# Side-chain swaps in a minibinder against an Activator of Hsp90 ATPase homolog 1-like protein

Target sequence: MKRLEKKYLVKTNEKLFYEALTNQANVSQWSGASAIMHEEAGTAFSLWGGSIVGINTKVARNQLVQQWKEKNWANYSKVSFEWKAGEEGLEVYLIHTDIPDGSFQNIKRGWDEHYMNPLITWLESNNL

Starting binder sequence: HKTVIEVYLEYAQKIQDAEQAGEDELVLQNVIELVDIYEEMYENGEITKKQLMNLIQHIIAVLGKYLGGYLDKLEELLKKLAQ

Predicted complex (target, then binder):
Amino acid sequence: MKRLEKKYLVKTNEKLFYEALTNQANVSQWSGASAIMHEEAGTAFSLWGGSIVGINTKVARNQLVQQWKEKNWANYSKVSFEWKAGEEGLEVYLIHTDIPDGSFQNIKRGWDEHYMNPLITWLESNNL
Amino acid sequence: HKTVIEVYLEYAQKIQDAEQAGEDELVLQNVIELVDIYEEMYENGEITKKQLMNLIQHIIAVLGKYLGGYLDKLEELLKKLAQ
């Protein structure tokens, strides 16, 4: 099992970032695919038409924690987002643990290519 | 006493195992059991109406091909909950 950590600086605010991750319509827009998402702990979610599925384990003003897996994985992994306002923008911290060894390089690349880059582009293009 | 998160994860595993084994009827059986447990938890005040509706929407979106006639029951349940 593998772990990754990433840090981002995003020109957005706490509320807009929260809504980008937890509002179903917003998730569908920035990801470009079908999503199910709700802002309560204990709610199931899906991304990219079910390619990623899981359940929200913590949903708070500055934190999102999920049990998270690709459809073909044997076990769930854990995704943790934390964010805080800083002088140069929103500081976003991503931790992803329990990643299958065989999937690690694809997951590492996919966080930037399929998740964070589209999300950041959408936030910085559409909102203040 | 199992939390809603533990129930979801337990049944998600059972459903995946049945899918990978090609056992479509077992997939549906586990989906029905999961929904039944969620309904009981809702009736007991352990989860919200939104959490129950979210599960049903998630099942339809991700597992729709397995549902057959059960889909009609899930859609009826969603209508009832939306009132």
């Amino acid at each position: 099992m593998k772990r990754l950590e990433k840090k981002y600086l995003v020109k957005t605010n706490e509320k807009l970032f929260y809504e980008a991750l937890t509002n179903q319509a917003n998730v569908s827009q920035w990801s470009g695919a079908s999503a199910i998402m709700h802002e309560e702990a204990g709610t199931a979610f899906s991304l990219w038409g079910g390619s990623i599925v899981g359940i929200n384990t913590k949903v708070a003003r500055n934190q999102l924690v999920q049990q998270w897996k690709e459809k073909n994985w044997a076990n769930y992994s854990k995704v943790s987002f934390e964010w805080k306002a800083g002088e140069e923008g929103l500081e976003v911290y991503l931790i992803h643990t329990d990643i299958p060894d065989g999937s690690f390089q694809n997951i590492k690349r996919g966080w930037d290519e399929h998740y964070m880059n589209p999300l950041i582009t959408w936030l910085e293009s559409n909102n203040l | 006493h199992k939390t809603v998160i533990e129930v979801y994860l337990e049944y998600a595993q059972k459903i995946q195992d049945a899918e990978q084994a090609g056992e479509d009827e077992l997939v549906l059986q586990n989906v029905i059991e999961l929904v039944d447990i969620y309904e009981e938890m809702y009736e007991n005040g352990e989860i919200t109406k939104k959490q129950l509706m979210n599960l049903i929407q998630h099942i339809i979106a991700v597992l729709g091909k397995y549902l057959g006639g059960y889909l009609d029951k899930l859609e009826e349940l969603l209508k009832k909950l939306a009132q």

The target was an Activator of Hsp90 ATPase homolog 1-like protein from Reichenbachiella, or possibly one domain of it, and the binder was an 83-residue helical miniprotein. All structures and binding outcomes here are predictions, unsupported by any affinity measurement.

The site comprised target strands and their flanking loops. Binder helix 1 lay across target I55, T57, Q67 and Y76, while helix 3 covered target I36, H38, A44 and V53. Each candidate was made from, and compared with, the best design so far, called the template.

## 1. K50→S

Binder K50, on helix 3, only grazed target E40. The swap to serine was computed to be favorable and was carried forward. S50 lightly touched target H38 and E40. A short polar side chain may suit this loop, though such faint contacts explained little.

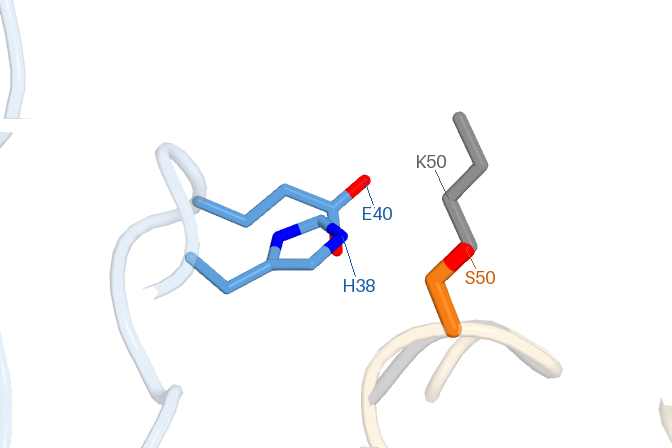
K50→S beside target H38 and E40, with the old side chain gray, the new one orange and target residues blue. Only one of the repeated predictions is pictured each time, with dashes for its possible hydrogen bonds; the description keeps to bonds found in a majority of the models.

## 2. I5→K

Binder I5, on helix 1, rested on target G42, I55 and T57. Lysine underperformed in silico and was dropped. It kept target T57 and reached Q67 but left G42 and I55, suggesting that a charged residue was a poor substitute for nonpolar packing.

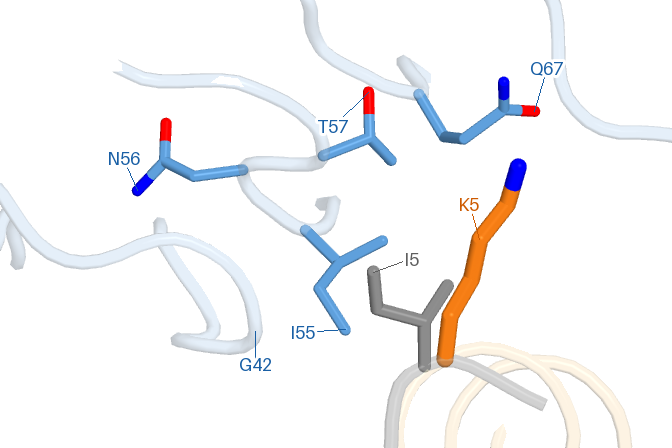
I5→K with target G42, I55, T57 and Q67.

## 3. H58→Y

Binder H58, on helix 3, lay against target A44 and V53. Tyrosine was expected to help greatly and entered the template. It retained both contacts and added target F45 and S46, so the larger ring probably covered the strand surface more fully. Elsewhere, binder Y8 gained a hydrogen bond to the backbone of target G54.

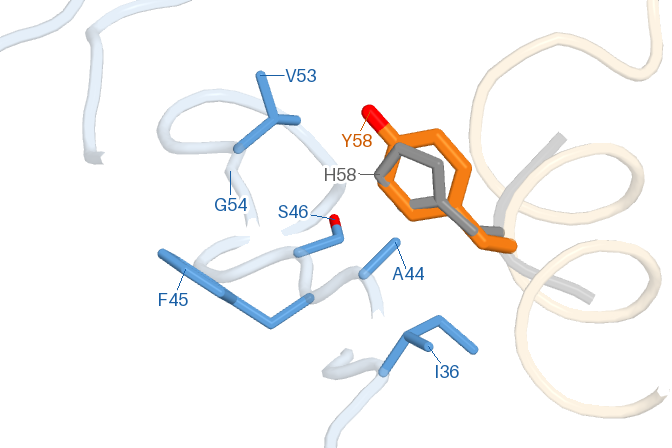
H58→Y with target A44, F45, S46 and V53.

## 4. Y8→F/E39→Q/L63→N

Binder Y8, on helix 1, contacted target A44, G54 and I55 and hydrogen-bonded to the G54 backbone. Binder E39 (helix 2) and L63 (helix 3) had no stable target contacts. The candidate outperformed the template in silico, and all three swaps were kept.

F8 gave up the hydrogen bond but preserved the packing and added target Y76, while Q39 and N63 stayed off the interface. A wholly nonpolar ring may suit this patch, although no swap was tested alone.

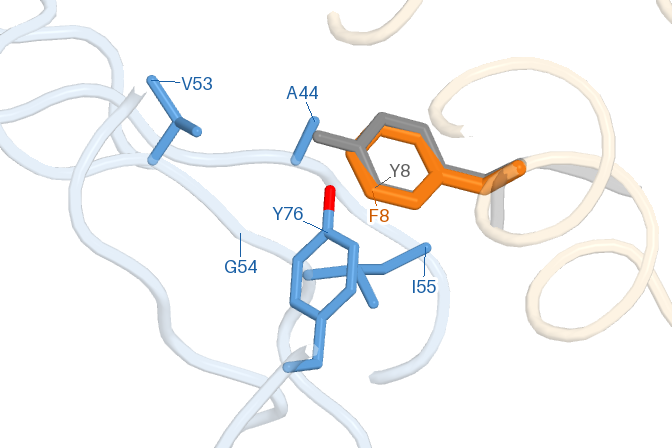
Y8→F with target A44, G54, I55 and Y76.

## 5. S50→T/Q51→Y/Y58→M

Binder S50 now touched target H38 and hydrogen-bonded to E40. Binder Q51 met target E40 and T43 and bonded to the A41 backbone, while Y58 covered target A44, F45, S46 and V53. The combination was computed to be strongly unfavorable and was discarded.

It could not be placed reliably on the target. Losing the ring and disturbing the hydrogen bonds were plausible causes, but could not be separated.

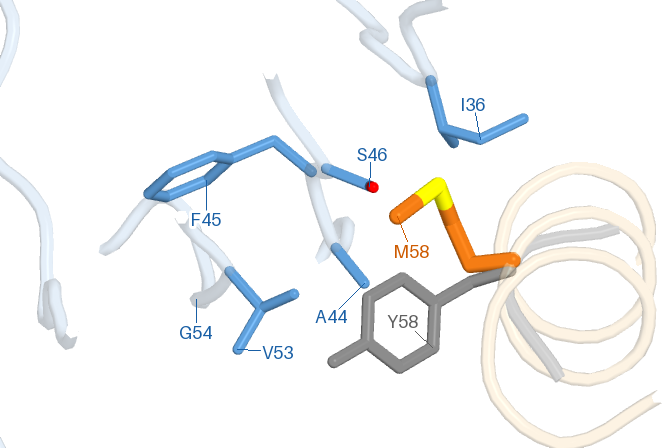
Y58→M, overlaid on the template's pose, with target A44, F45, S46 and V53.

## 6. Y58→F

Binder Y58 spanned target A44, F45, S46 and V53. Phenylalanine was computed to be about neutral, so tyrosine stayed. F58 held all of these but S46, and binder A61 lost target I36. The ring therefore seemed to matter more than its hydroxyl.

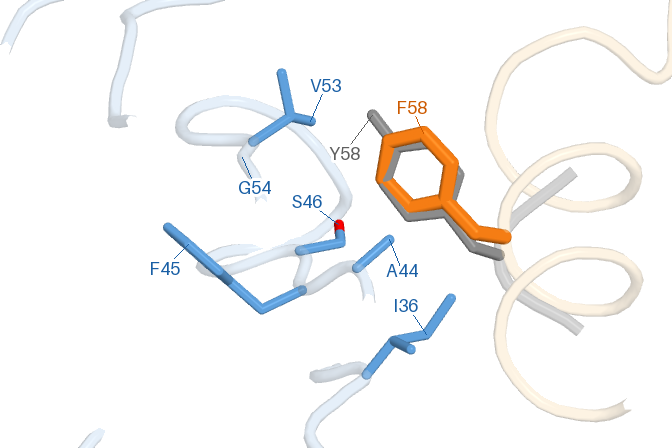
Y58→F with target I36, A44, F45, S46 and V53.

## 7. V62→Q

Binder V62, on helix 3, brushed target S46 and V53. Glutamine was expected to make little difference and was not adopted. It touched the same residues and target G50 just as lightly, consistent with a peripheral position that tolerates a polar side chain.

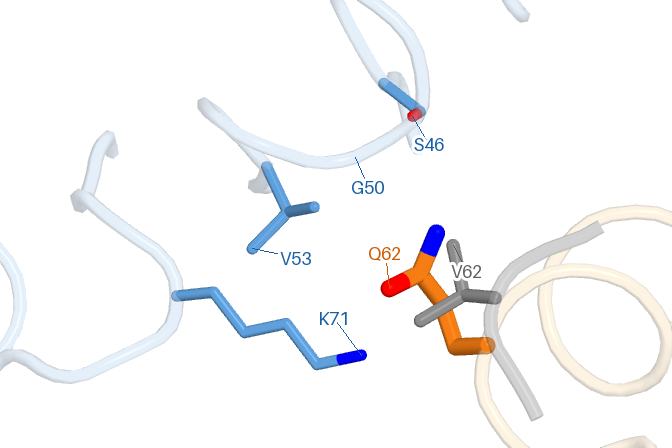
V62→Q with target S46, G50 and V53.

## 8. V4→Y

Binder V4, on helix 1, sat against target G42. Tyrosine underperformed by a wide margin in silico, and valine remained. Y4 still met G42, but binder I5 lost target T57, and binder F8 lost target G54 and Y76. The bulky ring may have shifted helix 1 out of its close fit.

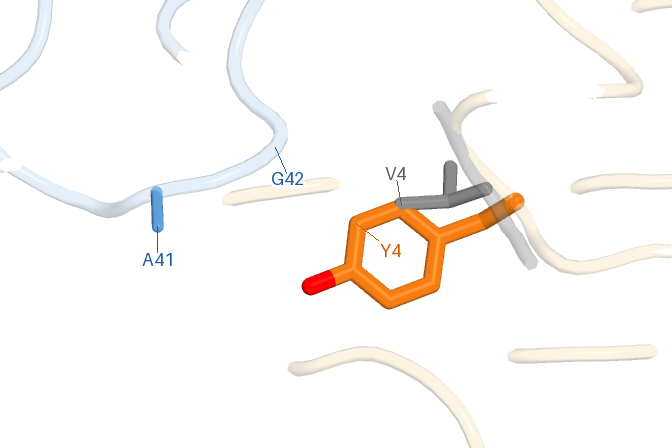
V4→Y with target A41 and G42.

## 9. L9→F/S50→A/V62→M

Binder L9, on helix 1, touched target Q67 and Y76; S50 engaged target H38 and E40; and V62 skimmed target S46 and V53. Together the swaps were expected to hurt badly, and none was kept.

F9 added target I55 and M62 settled on V53, but A50 could not hydrogen-bond to E40. Binder A12 also lost target Y76, and Q16 its bond to the target W73 backbone. Crowding along helix 1 or the missing serine hydroxyl could have contributed.

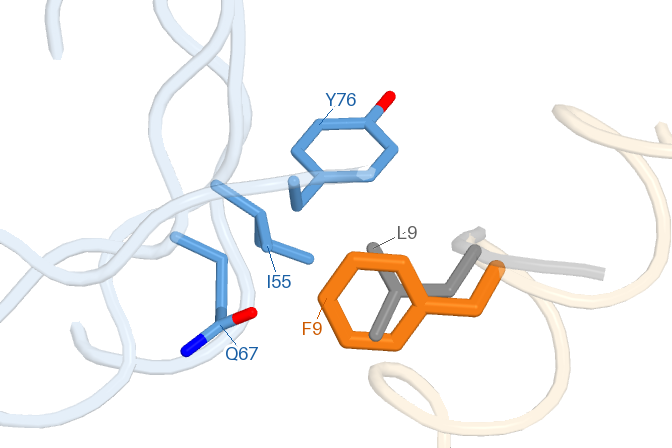
L9→F with target I55, Q67 and Y76.

## 10. Y58→E

The ring of binder Y58 lay over target A44, F45, S46 and V53. Glutamate was computed to be highly unfavorable and was rejected. It contacted only A44, probably because a flexible, charged side chain could not replace a broad aromatic face. A new salt bridge between binder E19 and target K71 evidently did not compensate.

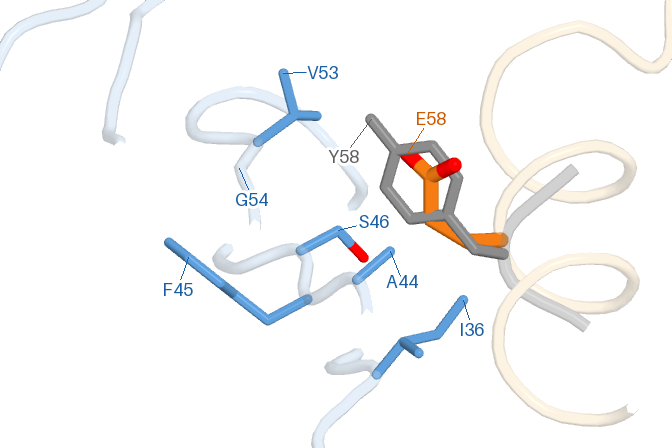
Y58→E with target A44, F45, S46 and V53.

## 11. L55→F

Binder L55, on helix 3, made glancing contact with target G42 and A44. Phenylalanine was expected to hurt, and the template stood. F55 had no persistent target contact, and binder F8 lost target Y76. The cost may have been indirect, through altered packing between the binder's helices.

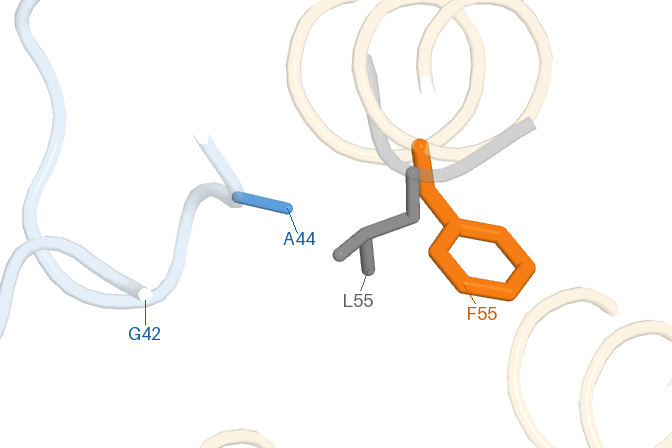
L55→F with target G42 and A44.

## 12. I5→E/T48→S/S50→E

Binder I5 contacted target G42, I55 and T57. Binder T48, in a loop, grazed target E40, while S50 hydrogen-bonded to E40 and touched H38. This candidate greatly underperformed in silico and was set aside.

S48 gained a hydrogen bond to target E40, but E50 placed a like charge close to that residue. E5 lost target G42, and binder F8 and A12 both lost target Y76. Repulsion and poorer helix 1 packing may both have played a part.

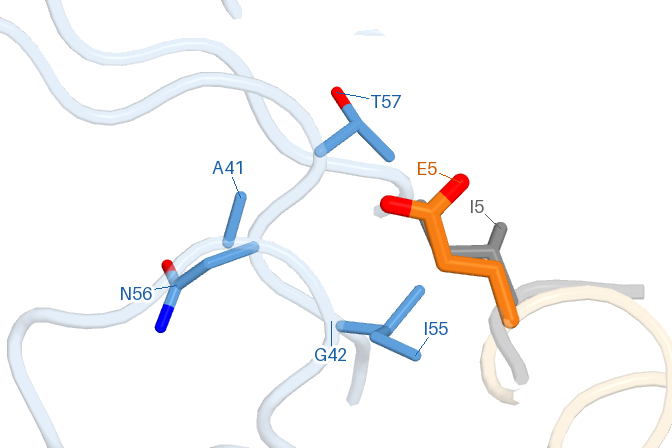
I5→E with target A41, G42, I55 and T57.

## 13. I5→E

Here binder I5, which touched target G42, I55 and T57, was swapped alone. The change was computed to be unfavorable and was not retained. E5 kept I55 and T57 but lost G42, and binder F8 lost target Y76. With either charge disfavored, this position appeared to need a nonpolar residue. The penalty was smaller than in candidate 12, implying that one or both of the other swaps there added harm.

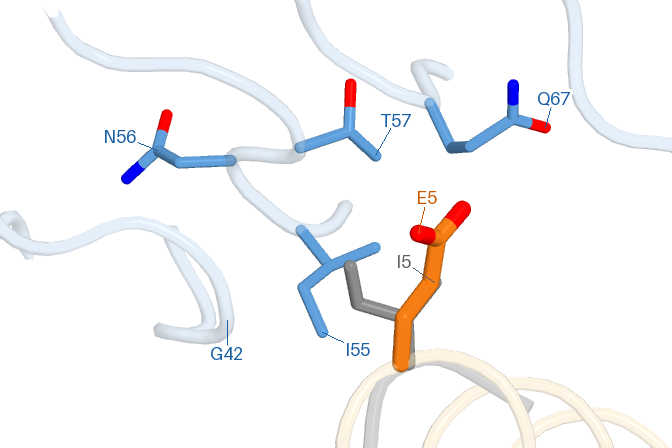
I5→E with target G42, I55, T57 and Q67.

## 14. Q16→F

Binder Q16, on helix 1, hydrogen-bonded to target K69 and the W73 backbone. Phenylalanine roughly matched the template in silico, and glutamine stayed. F16 lay against target N72, W73 and A74, so packing on this loop may have offset the lost bonds.

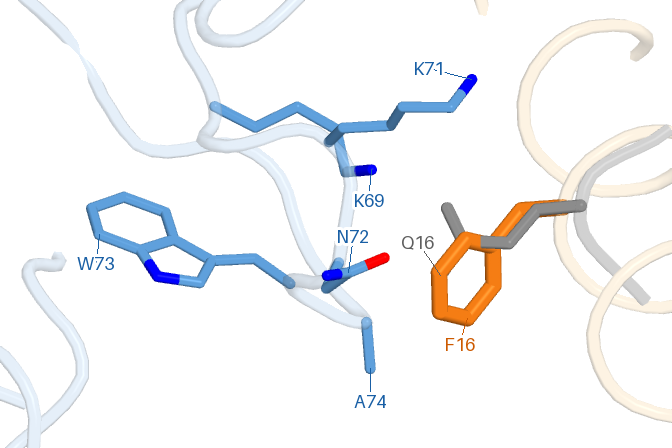
Q16→F with target K69, N72, W73 and A74.

## 15. F8→L

Binder F8 nestled against target A44, G54, I55 and Y76. Leucine was expected to hurt substantially and was dropped. Of those contacts it kept only I55, meeting target G42 and T43 instead, while binder V4 and I5 both lost G42. Hydrophobicity alone seemed insufficient, and a ring may be needed to seat helix 1.

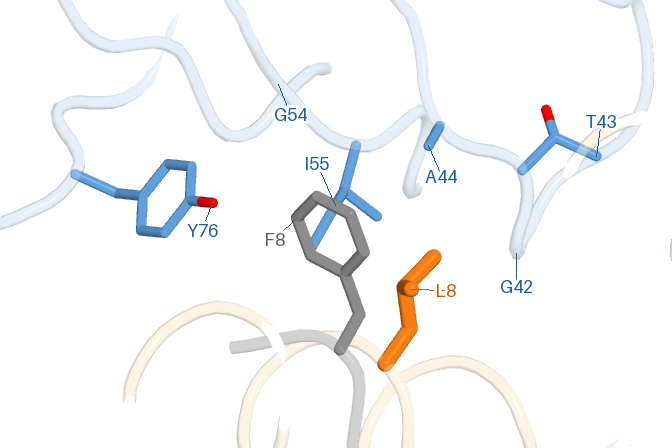
F8→L with target G42, T43, A44, G54, I55 and Y76.

## 16. Q16→H/L26→K/Q57→E

Binder Q16 bonded to target K69 and the W73 backbone, L26 (helix 2) had no stable target contact, and Q57 (helix 3) just reached target I36. The set was computed to be roughly neutral and was not carried forward.

H16 rested on target N72 and A74, E57 hydrogen-bonded to target H38, and binder Q13 bonded to the target A74 backbone. These gains may have balanced the losses, which included the Q16 bonds.

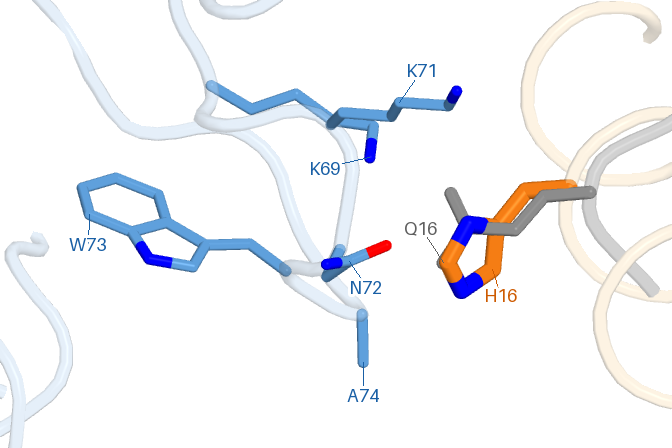
Q16→H with target K69, N72, W73 and A74.

## Final design and target preferences

The best design was candidate 4, which carried Y8→F/E39→Q/K50→S/H58→Y/L63→N. It far outperformed the starting binder in silico, and its interface was predicted with confidence.

Final sequence: HKTVIEVFLEYAQKIQDAEQAGEDELVLQNVIELVDIYQEMYENGEITKSQLMNLIQYIIAVNGKYLGGYLDKLEELLKKLAQ

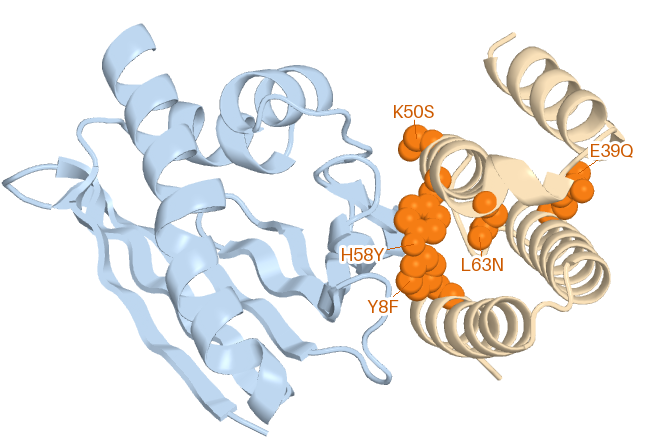
The final complex, with the target pale blue, the binder pale orange and side chains that differ from the start as orange spheres.

The predictions favored two aromatic anchors on the target's strands: tyrosine or phenylalanine at binder position 58, over target A44, F45 and V53, and a ring at position 8, over target A44, G54 and I55. Nearby, they favored compact valine at binder position 4 and nonpolar isoleucine at 5. Binder L9 and A12 against target Y76, and A61 against target I36, completed the modelled nonpolar packing but were not tested individually.

Beside target H38 and E40, the predictions favored small, neutral serine at binder position 50, while binder Q51 and N54 supplied modelled hydrogen bonds to the target backbone. Binder position 16 tolerated a ring, and 62 a polar residue. The predictions argued against charge at binder position 5, bulky rings at 4 or 55, leucine at 8, glutamate at 58 and, less certainly, an acidic residue at 50 facing target E40.